# Side-chain recognition between a minibinder and a bacterial NDP-sugar synthase

The starting design is a 63-residue minibinder with no well-defined position on its target, a bacterial NDP-sugar synthase. All structures here, and the binding outcomes judged from them, are computed rather than measured.

Target sequence: MWTPRGWTSRRARSSSVPLHAGRHSLRRDNTLLTWTMGGWTGIALALRGPADDRMASRLPTSLHPLAGRPVAWHVLRAISGARPPPCRILYCTVDSPELPGLTDIPAEVVAVPPGGDWWAAIASHLGAGDDGPFLVVDAAAVALRDSLDALIGGAPGRALRSAQGEPLAVWIADRAILERCAAGGLEALADACETVPPADPDEAFLVRDRASLARAGAVIQQRLIRRLMEGGVTFLKPETVLVDVDVTIGPDTVIYPGVVLEGGTTIGSETVIGPGCRIIDSQVGNGVELKGWNYLSGVKIRNRAVLEPYVRRGFD

Starting binder sequence: MEPKEFPFKFKTKKGRERYVAYDPKEDRAYSYKKEGGRYFLLAQETLESLKEQYPDIKPIEEL

Predicted starting complex, target first:
């Protein structure tokens, strides 16, 4: 029962059962079970302040909202959703031990003084005998998905390769590599690791400016909307729609162009969301028709309601 | 449309008057705004749904 549902192996180590000796050591068994046994630790690094990136913002990149959650949330979610899932997740930060919008992912916060030795802080936090492997991910590597599984499934000492062929701050390491290289910063770790190709080029970048934030947003939006379409939702112009990560939509609902669905909004089945609607933290029932340019905030629209164009709720 | 009577009314938070025609057979509340002496339909929903949104809604008969 302890093993997360998403794990490919429900045993972190073999039981004490001695194997039926004869035909032990199947290649497949040795490859898959050996690679996944023992578990791994995820480390998300939120060490860059506002001046270290090109965001032109007082807010560090890791706190910028994207699809209704901070940039760092997407990284933590990708780590927690890897296969197999991590034994623990550490969130390493300079300025704040807690961030709004992150509390639903179980991560241990490790605070580092400005300019301080992040690995020393993490090593002090780790229990004795936690020797990895460690997946170390910059908290701005927003679009990671299948690439994490590939890193976890192989030997330590590998970093994800960018489209430009350079190592990204996304790598799998053991304790020896980290103790040798971490004091030299993330670039020193890249020198100690060979690069591997990403599972998809759209996973292989960091958010460091407004353009790369928009690129990450487009990737996340495509994934969210594709999942909703696979669940039976019709989008007439999906590239014109923004949907936050927490939004749910029932089957046979039709979404017109220019729609924005935010926060914890829920939309039922067989509903029509007309063009230009913006719906924030609202519950929209089944068989509803919003005829267009409706602005809803914090409201409940029950089944089969019809709102004429431009009707607003939650402000009036 | 010119509804002949409105059994309910309410005010929005900004003080705008809204008028409600109600079909009890279908449980359908039709809310309107009044501009220039005419009534313009804004929404159709159950009366319960409208009351959740505007709890100050009251029957005109209680005036």
């Amino acid at each position: 029962m302890w093993t997360p549902r998403g794990w490919t192996s429900r045993r972190a180590r073999s039981s004490s059962v001695p194997l039926h000796a004869g035909r032990h050591s199947l290649r497949r068994d040795n490859t898959l079970l050996t690679w996944t046994m023992g578990g791994w630790t995820g480390i998300a690094l939120a060490l860059r302040g506002p001046a270290d990136d090109r965001m032109a913002s007082r807010l560090p990149t890791s706190l910028h909202p994207l699809a209704g959650r901070p940039v760092a949330w997407h990284v933590l979610r990708a780590i927690s959703g890897a296969r197999p899932p991590p034994c623990r997740i550490l969130y390493c930060t300079v300025d704040s031990p807690e961030l709004p919008g992150l509390t639903d992912i179980p991560a241990e916060v490790v605070a580092v003084p400005p300019g301080g030795d992040w690995w020393a802080a993490i090593a002090s936090h780790l229990g004795a005998g936690d020797d990895g492997p460690f997946l170390v991910v910059d908290a701005a590597a927003v679009a990671l998905r299948d690439s994490l599984d590939a890193l976890i499934g192989g030997a330590p000492g590998r970093a994800l390769r960018s489209a430009q062929g350079e190592p990204l701050a996304v790598w799998i390491a053991d304790r020896a590599i980290l103790e040798r290289c971490a004091a030299g910063g993330l670039e020193a770790l890249a020198d100690a690791c060979e690069t591997v190709p990403p599972a998809d080029p759209d996973e292989a970048f960091l958010v460091r400016d407004r353009a790369s934030l928009a690129r990450a947003g487009a990737v996340i939006q495509q994934r969210l909307i594709r999942r909703l379409m696979e669940g039976g939702v019709t989008f007439l112009k999906p590239e014109t729609v923004l949907v936050d990560v927490d939004v749910t939509i029932g089957p046979d609902t039709v979404i017109y162009p220019g729609v924005v669905l935010e926060g914890g909004t829920t939309i039922g089945s067989e509903t029509v969301i007309g063009p230009g609607c913006r719906i924030i933290d609202s519950q929209v029932g089944n068989g509803v028709e919003l005829k267009g340019w409706n602005y809803l905030s914090g409201v409940k629209i029950r089944n089969r309601a019809v709102l004429e164009p431009y009707v607003r709720r939650g402000f009036d | 449309m010119e509804p002949k009577e409105f059994p309910f009314k309410f005010k929005t938070k900004k003080g705008r008057e809204r008028y409600v025609a109600y079909d009890p057979k279908e449980d359908r509340a039709y809310s309107y705004k009044k501009e220039g002496g005419r009534y313009f339909l804004l929404a159709q929903e159950t009366l319960e749904s409208l009351k959740e949104q505007y709890p100050d809604i009251k029957p005109i008969e209680e005036l």

Below, residues numbered up to 63 belong to the binder, and higher numbers to the target.

## 1. Lys14, Gln44 and Glu52

The first trial puts tyrosine in place of loop residue Lys14, arginine in place of Gln44 on strand 4, and aspartate in place of Glu52 on the helix. None has a reliable contact beforehand. The verdict is a predicted gain, and all three are kept.

Tyr14 rests against the target's Phe315 and Asp316, and Arg44 against Val306. Their backbones hydrogen-bond to those of Asp316 and Val306, respectively, while Asp52 forms a salt bridge with Arg302. Together these anchors probably outweigh any repulsion between Arg44 and nearby Lys291.

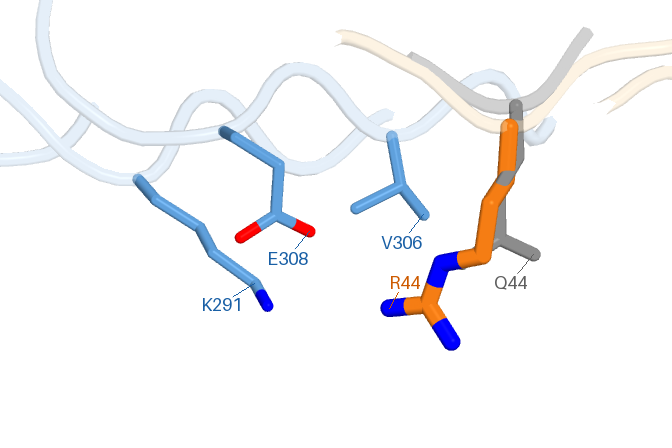
Arginine (orange) in place of Gln44 (gray), with target residues Lys291, Val306 and Glu308 in blue. Here and below, any dashes link polar atoms that lie close in one sampled model; only those that persist from model to model count as bonds in the text.

## 2. Gln53

Helix residue Gln53 lies against the target's Val299 and Arg313. Incorporating asparagine in its place is predicted to boost affinity, and the mutation is carried forward.

Asn53 keeps both contacts and adds a hydrogen bond to the backbone of Lys300. One methylene shorter, it seems to hold its amide at a better distance.

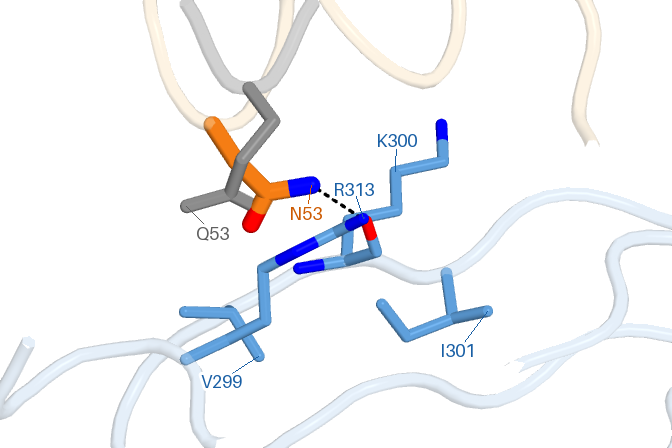
Asparagine in place of Gln53, with target residues Val299, Lys300, Ile301 and Arg313.

## 3. Tyr14, Leu42, Glu45 and Asp52

This trial puts arginine in place of Tyr14, lysine in place of Leu42, tyrosine in place of Glu45 and tryptophan in place of Asp52. On strand 4, Leu42 touches the target's Val311 and pairs backbones with Glu308, while Glu45 touches Ala305 and forms a salt bridge with Arg313. There is reason to expect much weaker binding, and the set is dropped.

The binder no longer docks reliably. Removing two acids that pair with target arginines is a plausible cause, though no mutation is isolated.

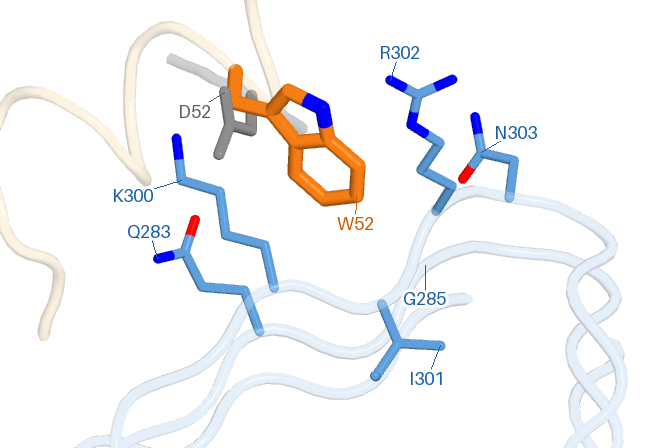
Tryptophan in place of Asp52, with the old binder overlaid on the new pose and target residues including Lys300, Ile301 and Arg302.

## 4. Glu45

Aspartate in place of Glu45 shortens the acid that meets Ala305 and Arg313. When it enters the best design so far, predicted binding is greatly weakened, so glutamate stays.

The salt bridge survives, and the binder's Arg28 gains a hydrogen bond to the backbone of Arg304. However, position 45 loses Ala305, and Asn53 loses Arg313. The lost packing may explain the cost in this particular design.

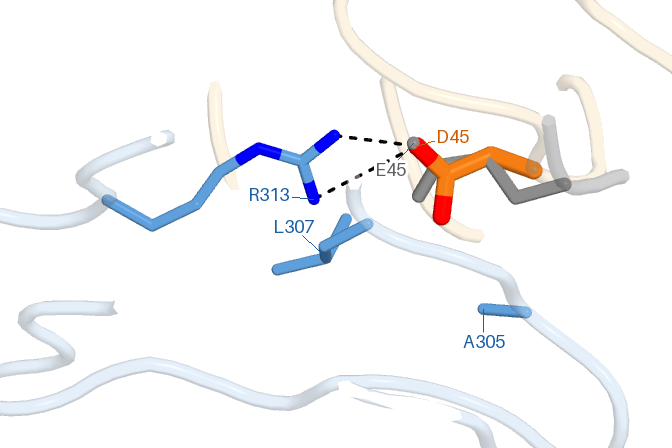
Aspartate in place of Glu45, with target residues Ala305, Leu307 and Arg313.

## 5. Ser31, Arg44 and Asp52

Valine goes in place of Ser31, which grazes Arg313 from strand 3, with alanine in place of Arg44 and glutamate in place of Asp52. Modelled affinity falls sharply, and none is kept.

No clear binding position remains. Alanine may offer Val306 too little surface, but either accompanying mutation could contribute.

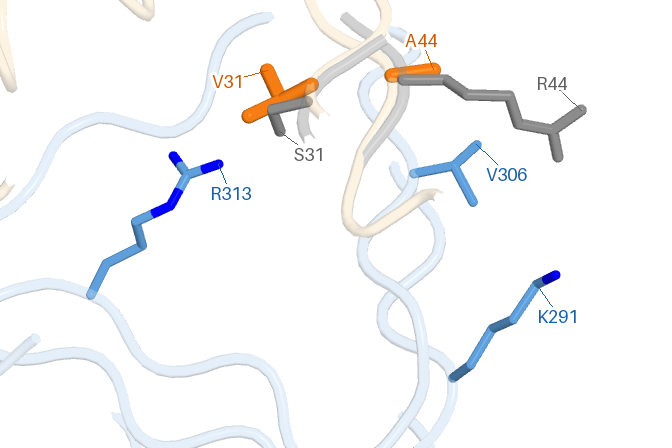
Alanine in place of Arg44 and valine in place of Ser31, with target residues Lys291, Val306 and Arg313.

## 6. Tyr14, Leu50, Asp52 and Asn53

Lysine in place of Tyr14 accompanies three helix mutations: phenylalanine in place of Leu50, glutamate in place of Asp52 and methionine in place of Asn53. Leu50 only brushes Arg313, whereas the others hold established contacts. The combination pushes predicted binding far downward and is discarded.

The docking becomes uncertain, perhaps because methionine lacks the hydrogen-bonding amide and lysine lacks a ring to set against Phe315.

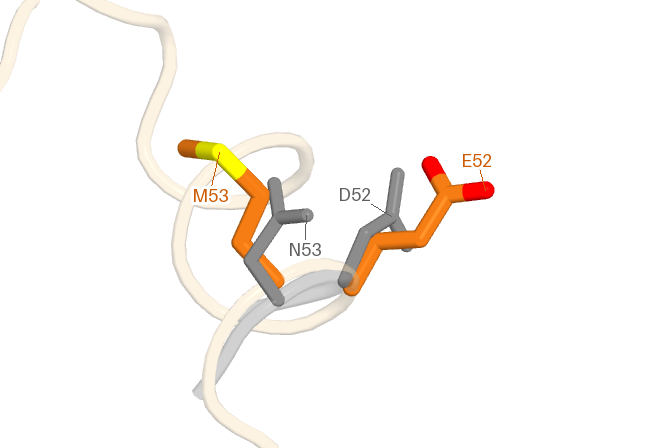
Methionine in place of Asn53 and glutamate in place of Asp52, with the old binder overlaid on the new pose and no target residue close enough to draw.

## 7. Tyr14, Leu42, Asn53 and Tyr54

Here arginine goes in place of both Tyr14 and Asn53, tyrosine in place of Leu42, and glutamate in place of Tyr54. Loop residue Tyr54 lies against Arg313 and Asp316 and hydrogen-bonds to both. The verdict is a large predicted loss, and the set is rejected.

Without a dependable structure, the cause cannot be assigned. Possibly the new arginines are repelled by this arginine-rich stretch of the target.

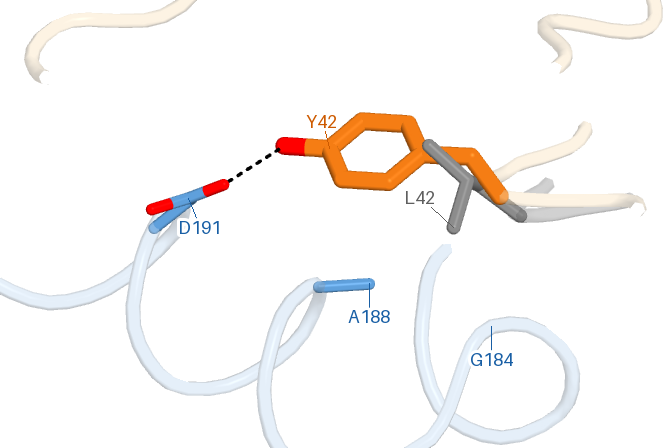
Tyrosine in place of Leu42, with the old binder overlaid on the new pose and target residues Gly184, Ala188 and Asp191.

## 8. Tyr14 and Ser49

Leucine goes in place of Tyr14, and glycine in place of Ser49, a helix residue that touches Arg302 and hydrogen-bonds to its backbone. Incorporating both is predicted to leave affinity about the same, and neither is adopted here.

Leu14 loses Phe315 but keeps its packing and backbone bond with Asp316, while Gly49 scarcely reaches Arg302. The lost contacts appear dispensable, unless the mutations offset each other.

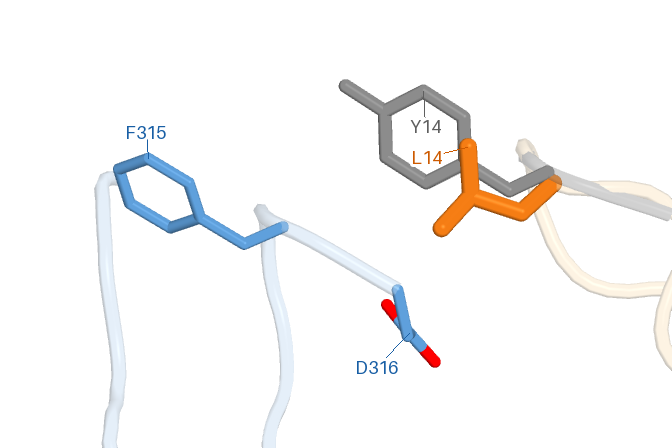
Leucine in place of Tyr14, with target residues Phe315 and Asp316.

## 9. Asp52

Glutamate in place of Asp52, now tested alone, lengthens an acid paired with Arg302. There is reason to expect weaker binding, so aspartate stays.

Glu52 still forms the salt bridge, but the binder's Glu48 no longer rests against Arg302. The shorter acid probably lets that arginine engage both residues more closely.

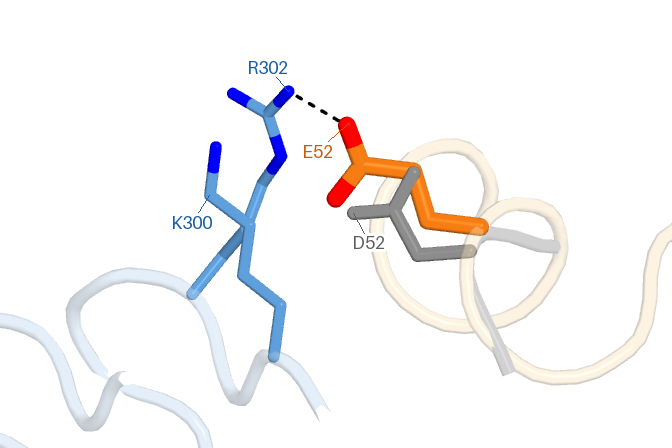
Glutamate in place of Asp52, with target residues Lys300 and Arg302.

## 10. Ala43 and Ser49

Valine goes in place of Ala43, which meets Leu307 from strand 4, and aspartate in place of Ser49, beside Arg302. When both enter the best design so far, modelled binding is greatly weakened, and they are dropped.

The binder finds no settled position. Branched valine may crowd Leu307, or aspartate may sit poorly between the binder's acidic Glu48 and Asp52.

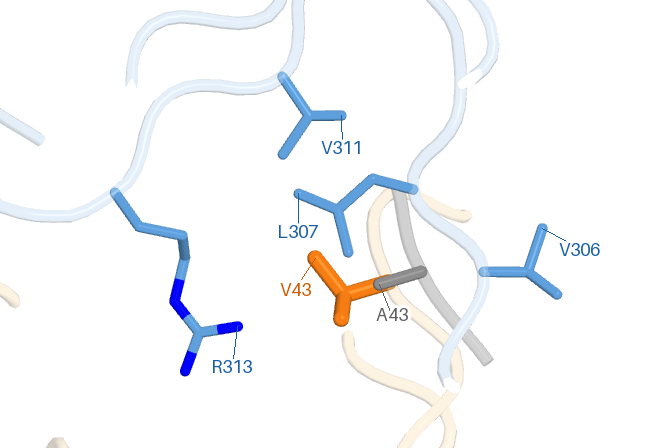
Valine in place of Ala43, with target residues Val306, Leu307, Val311 and Arg313.

## 11. Pro7 and Ser49

Glutamine goes in place of Pro7, a strand 1 residue with no lasting target contact, and glycine again in place of Ser49. The pair improves predicted affinity and is carried forward.

The contacts do not explain the gain: Gln7 finds no steady partner, and Gly49 gives up the hydrogen bond to Arg302. Replacing proline might make the strand more regular.

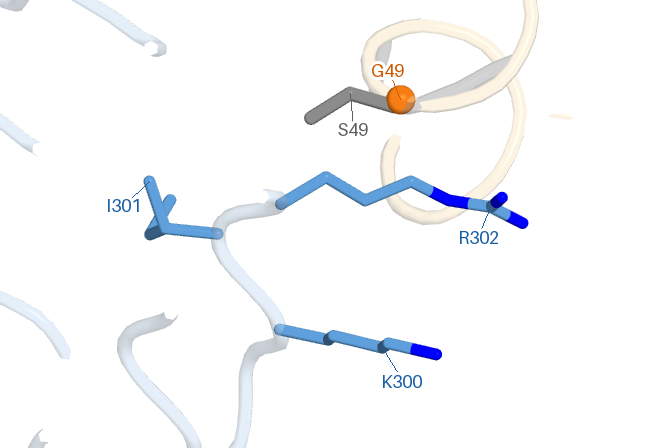
Glycine in place of Ser49, with target residues Lys300, Ile301 and Arg302.

## 12. Tyr54

Tyr54 now lies against Arg313 and Asp316, hydrogen-bonding only to the latter. Tryptophan in its place pushes predicted binding downward, so tyrosine stays.

Trp54 retains only Arg313. The binder's Thr12 and Tyr14 also lose their hydrogen bonds to the Asp316 backbone, and Asn53 loses Val299. The larger ring, lacking a hydroxyl, apparently unsettles the network around Asp316.

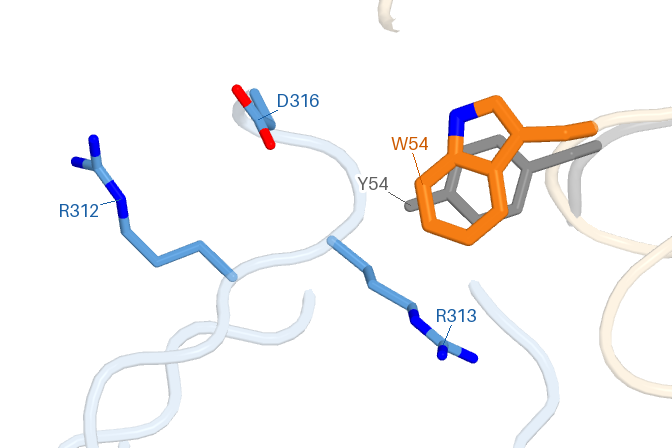
Tryptophan in place of Tyr54, with target residues Arg312, Arg313 and Asp316.

## 13. Arg38

Lysine goes in place of Arg38, a strand 4 residue without a persistent target contact. The computed verdict is neutral, and arginine stays.

Lys38 is equally unengaged and carries the same charge, which probably explains the result.

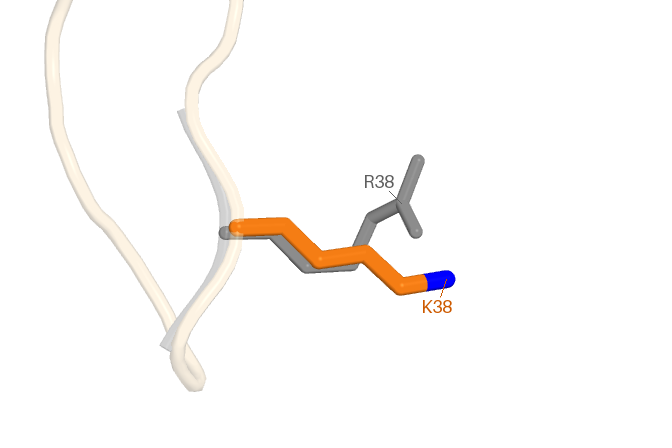
Lysine in place of Arg38, with no target residue close enough to draw.

## 14. Lys4, Lys34 and Thr46

Serine goes in place of loop residues Lys4 and Thr46, and leucine in place of Lys34 on strand 3. Only Thr46 reaches the target, grazing Arg302. Incorporating all three is expected to make little difference to affinity, and the set is not adopted.

Ser46 keeps the glancing contact, while Ser4 and Leu34 remain unengaged. The binder's Arg28 gains a hydrogen bond to the Arg304 backbone without evident benefit.

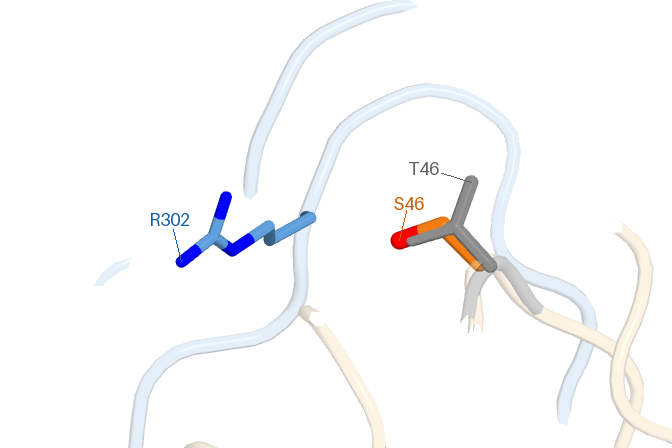
Serine in place of Thr46, with target residue Arg302.

## 15. Glu5, Glu45, Thr46 and Leu63

Aspartate goes in place of Glu5, Glu45 and Leu63, and serine in place of Thr46. Loop residues Glu5 and Leu63 have no steady target partner, while Glu45 still meets Ala305 and Arg313. When these mutations enter the best design so far, predicted binding improves, and all four are kept.

Asp45 again holds Arg313 and loses Ala305, while contacts at the other mutated positions are unchanged. Arg44 gains a hydrogen bond to the Arg304 backbone. Asn53 loses Val299 but, unlike in trial 4, keeps Arg313. The effect of Asp45 thus seems to depend on the surrounding sequence, and no single mutation can be credited.

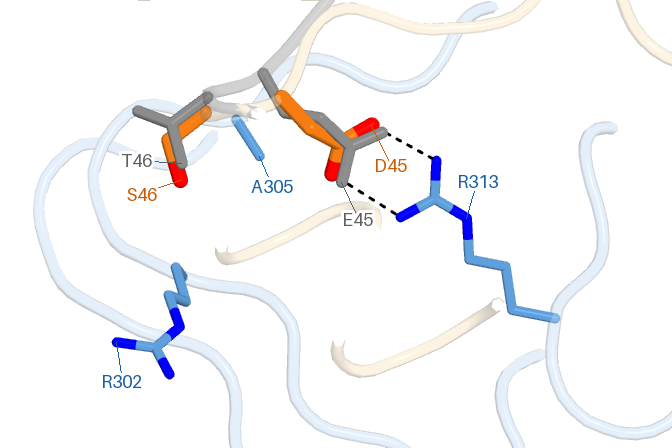
Aspartate in place of Glu45 and serine in place of Thr46, with target residues Arg302, Ala305 and Arg313.

## What the target asks of a binder

The best design overall comes from trial 15 and inherits the mutations of trials 1, 2 and 11. It has a well-defined modelled interface and is predicted to bind far better than the start.

Final binder sequence: MEPKDFQFKFKTKYGRERYVAYDPKEDRAYSYKKEGGRYFLLARDSLEGLKDNYPDIKPIEED

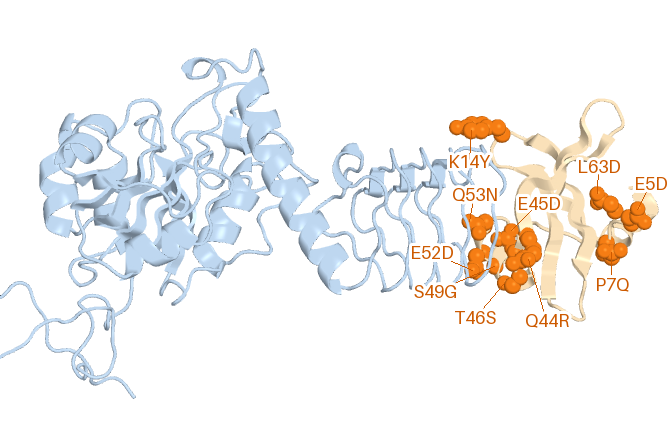
The whole final complex, with the target pale blue, the binder pale orange and side chains that differ from the start as orange spheres.

The predictions favor a binder that grips the target's loop residues from Val299 to Asp316 in three ways. First, strand 4 pairs backbones with Glu308 and Val306 through Leu42 and Arg44, whose side chains add packing on either side of a small Ala43. Second, acids meet target arginines: Glu48 and Asp52 at Arg302, and position 45 at Arg313. Short side chains are preferred at Asp52 and its amide neighbor Asn53, whereas the better length at 45 depends on context. Third, Thr12, Lys13, Tyr14 and Tyr54 hydrogen-bond to Asp316, with tyrosine favored at 54 and leucine apparently tolerated at 14.

The predictions disfavor glutamate at 52 and tryptophan at 54, each tested alone. Less certainly, since the evidence comes from combined mutations, they argue against positive charge at 14, replacing Leu42, trimming Arg44, removing the acids at 45 and 52, and adding bulk at 43 or an acid at 49.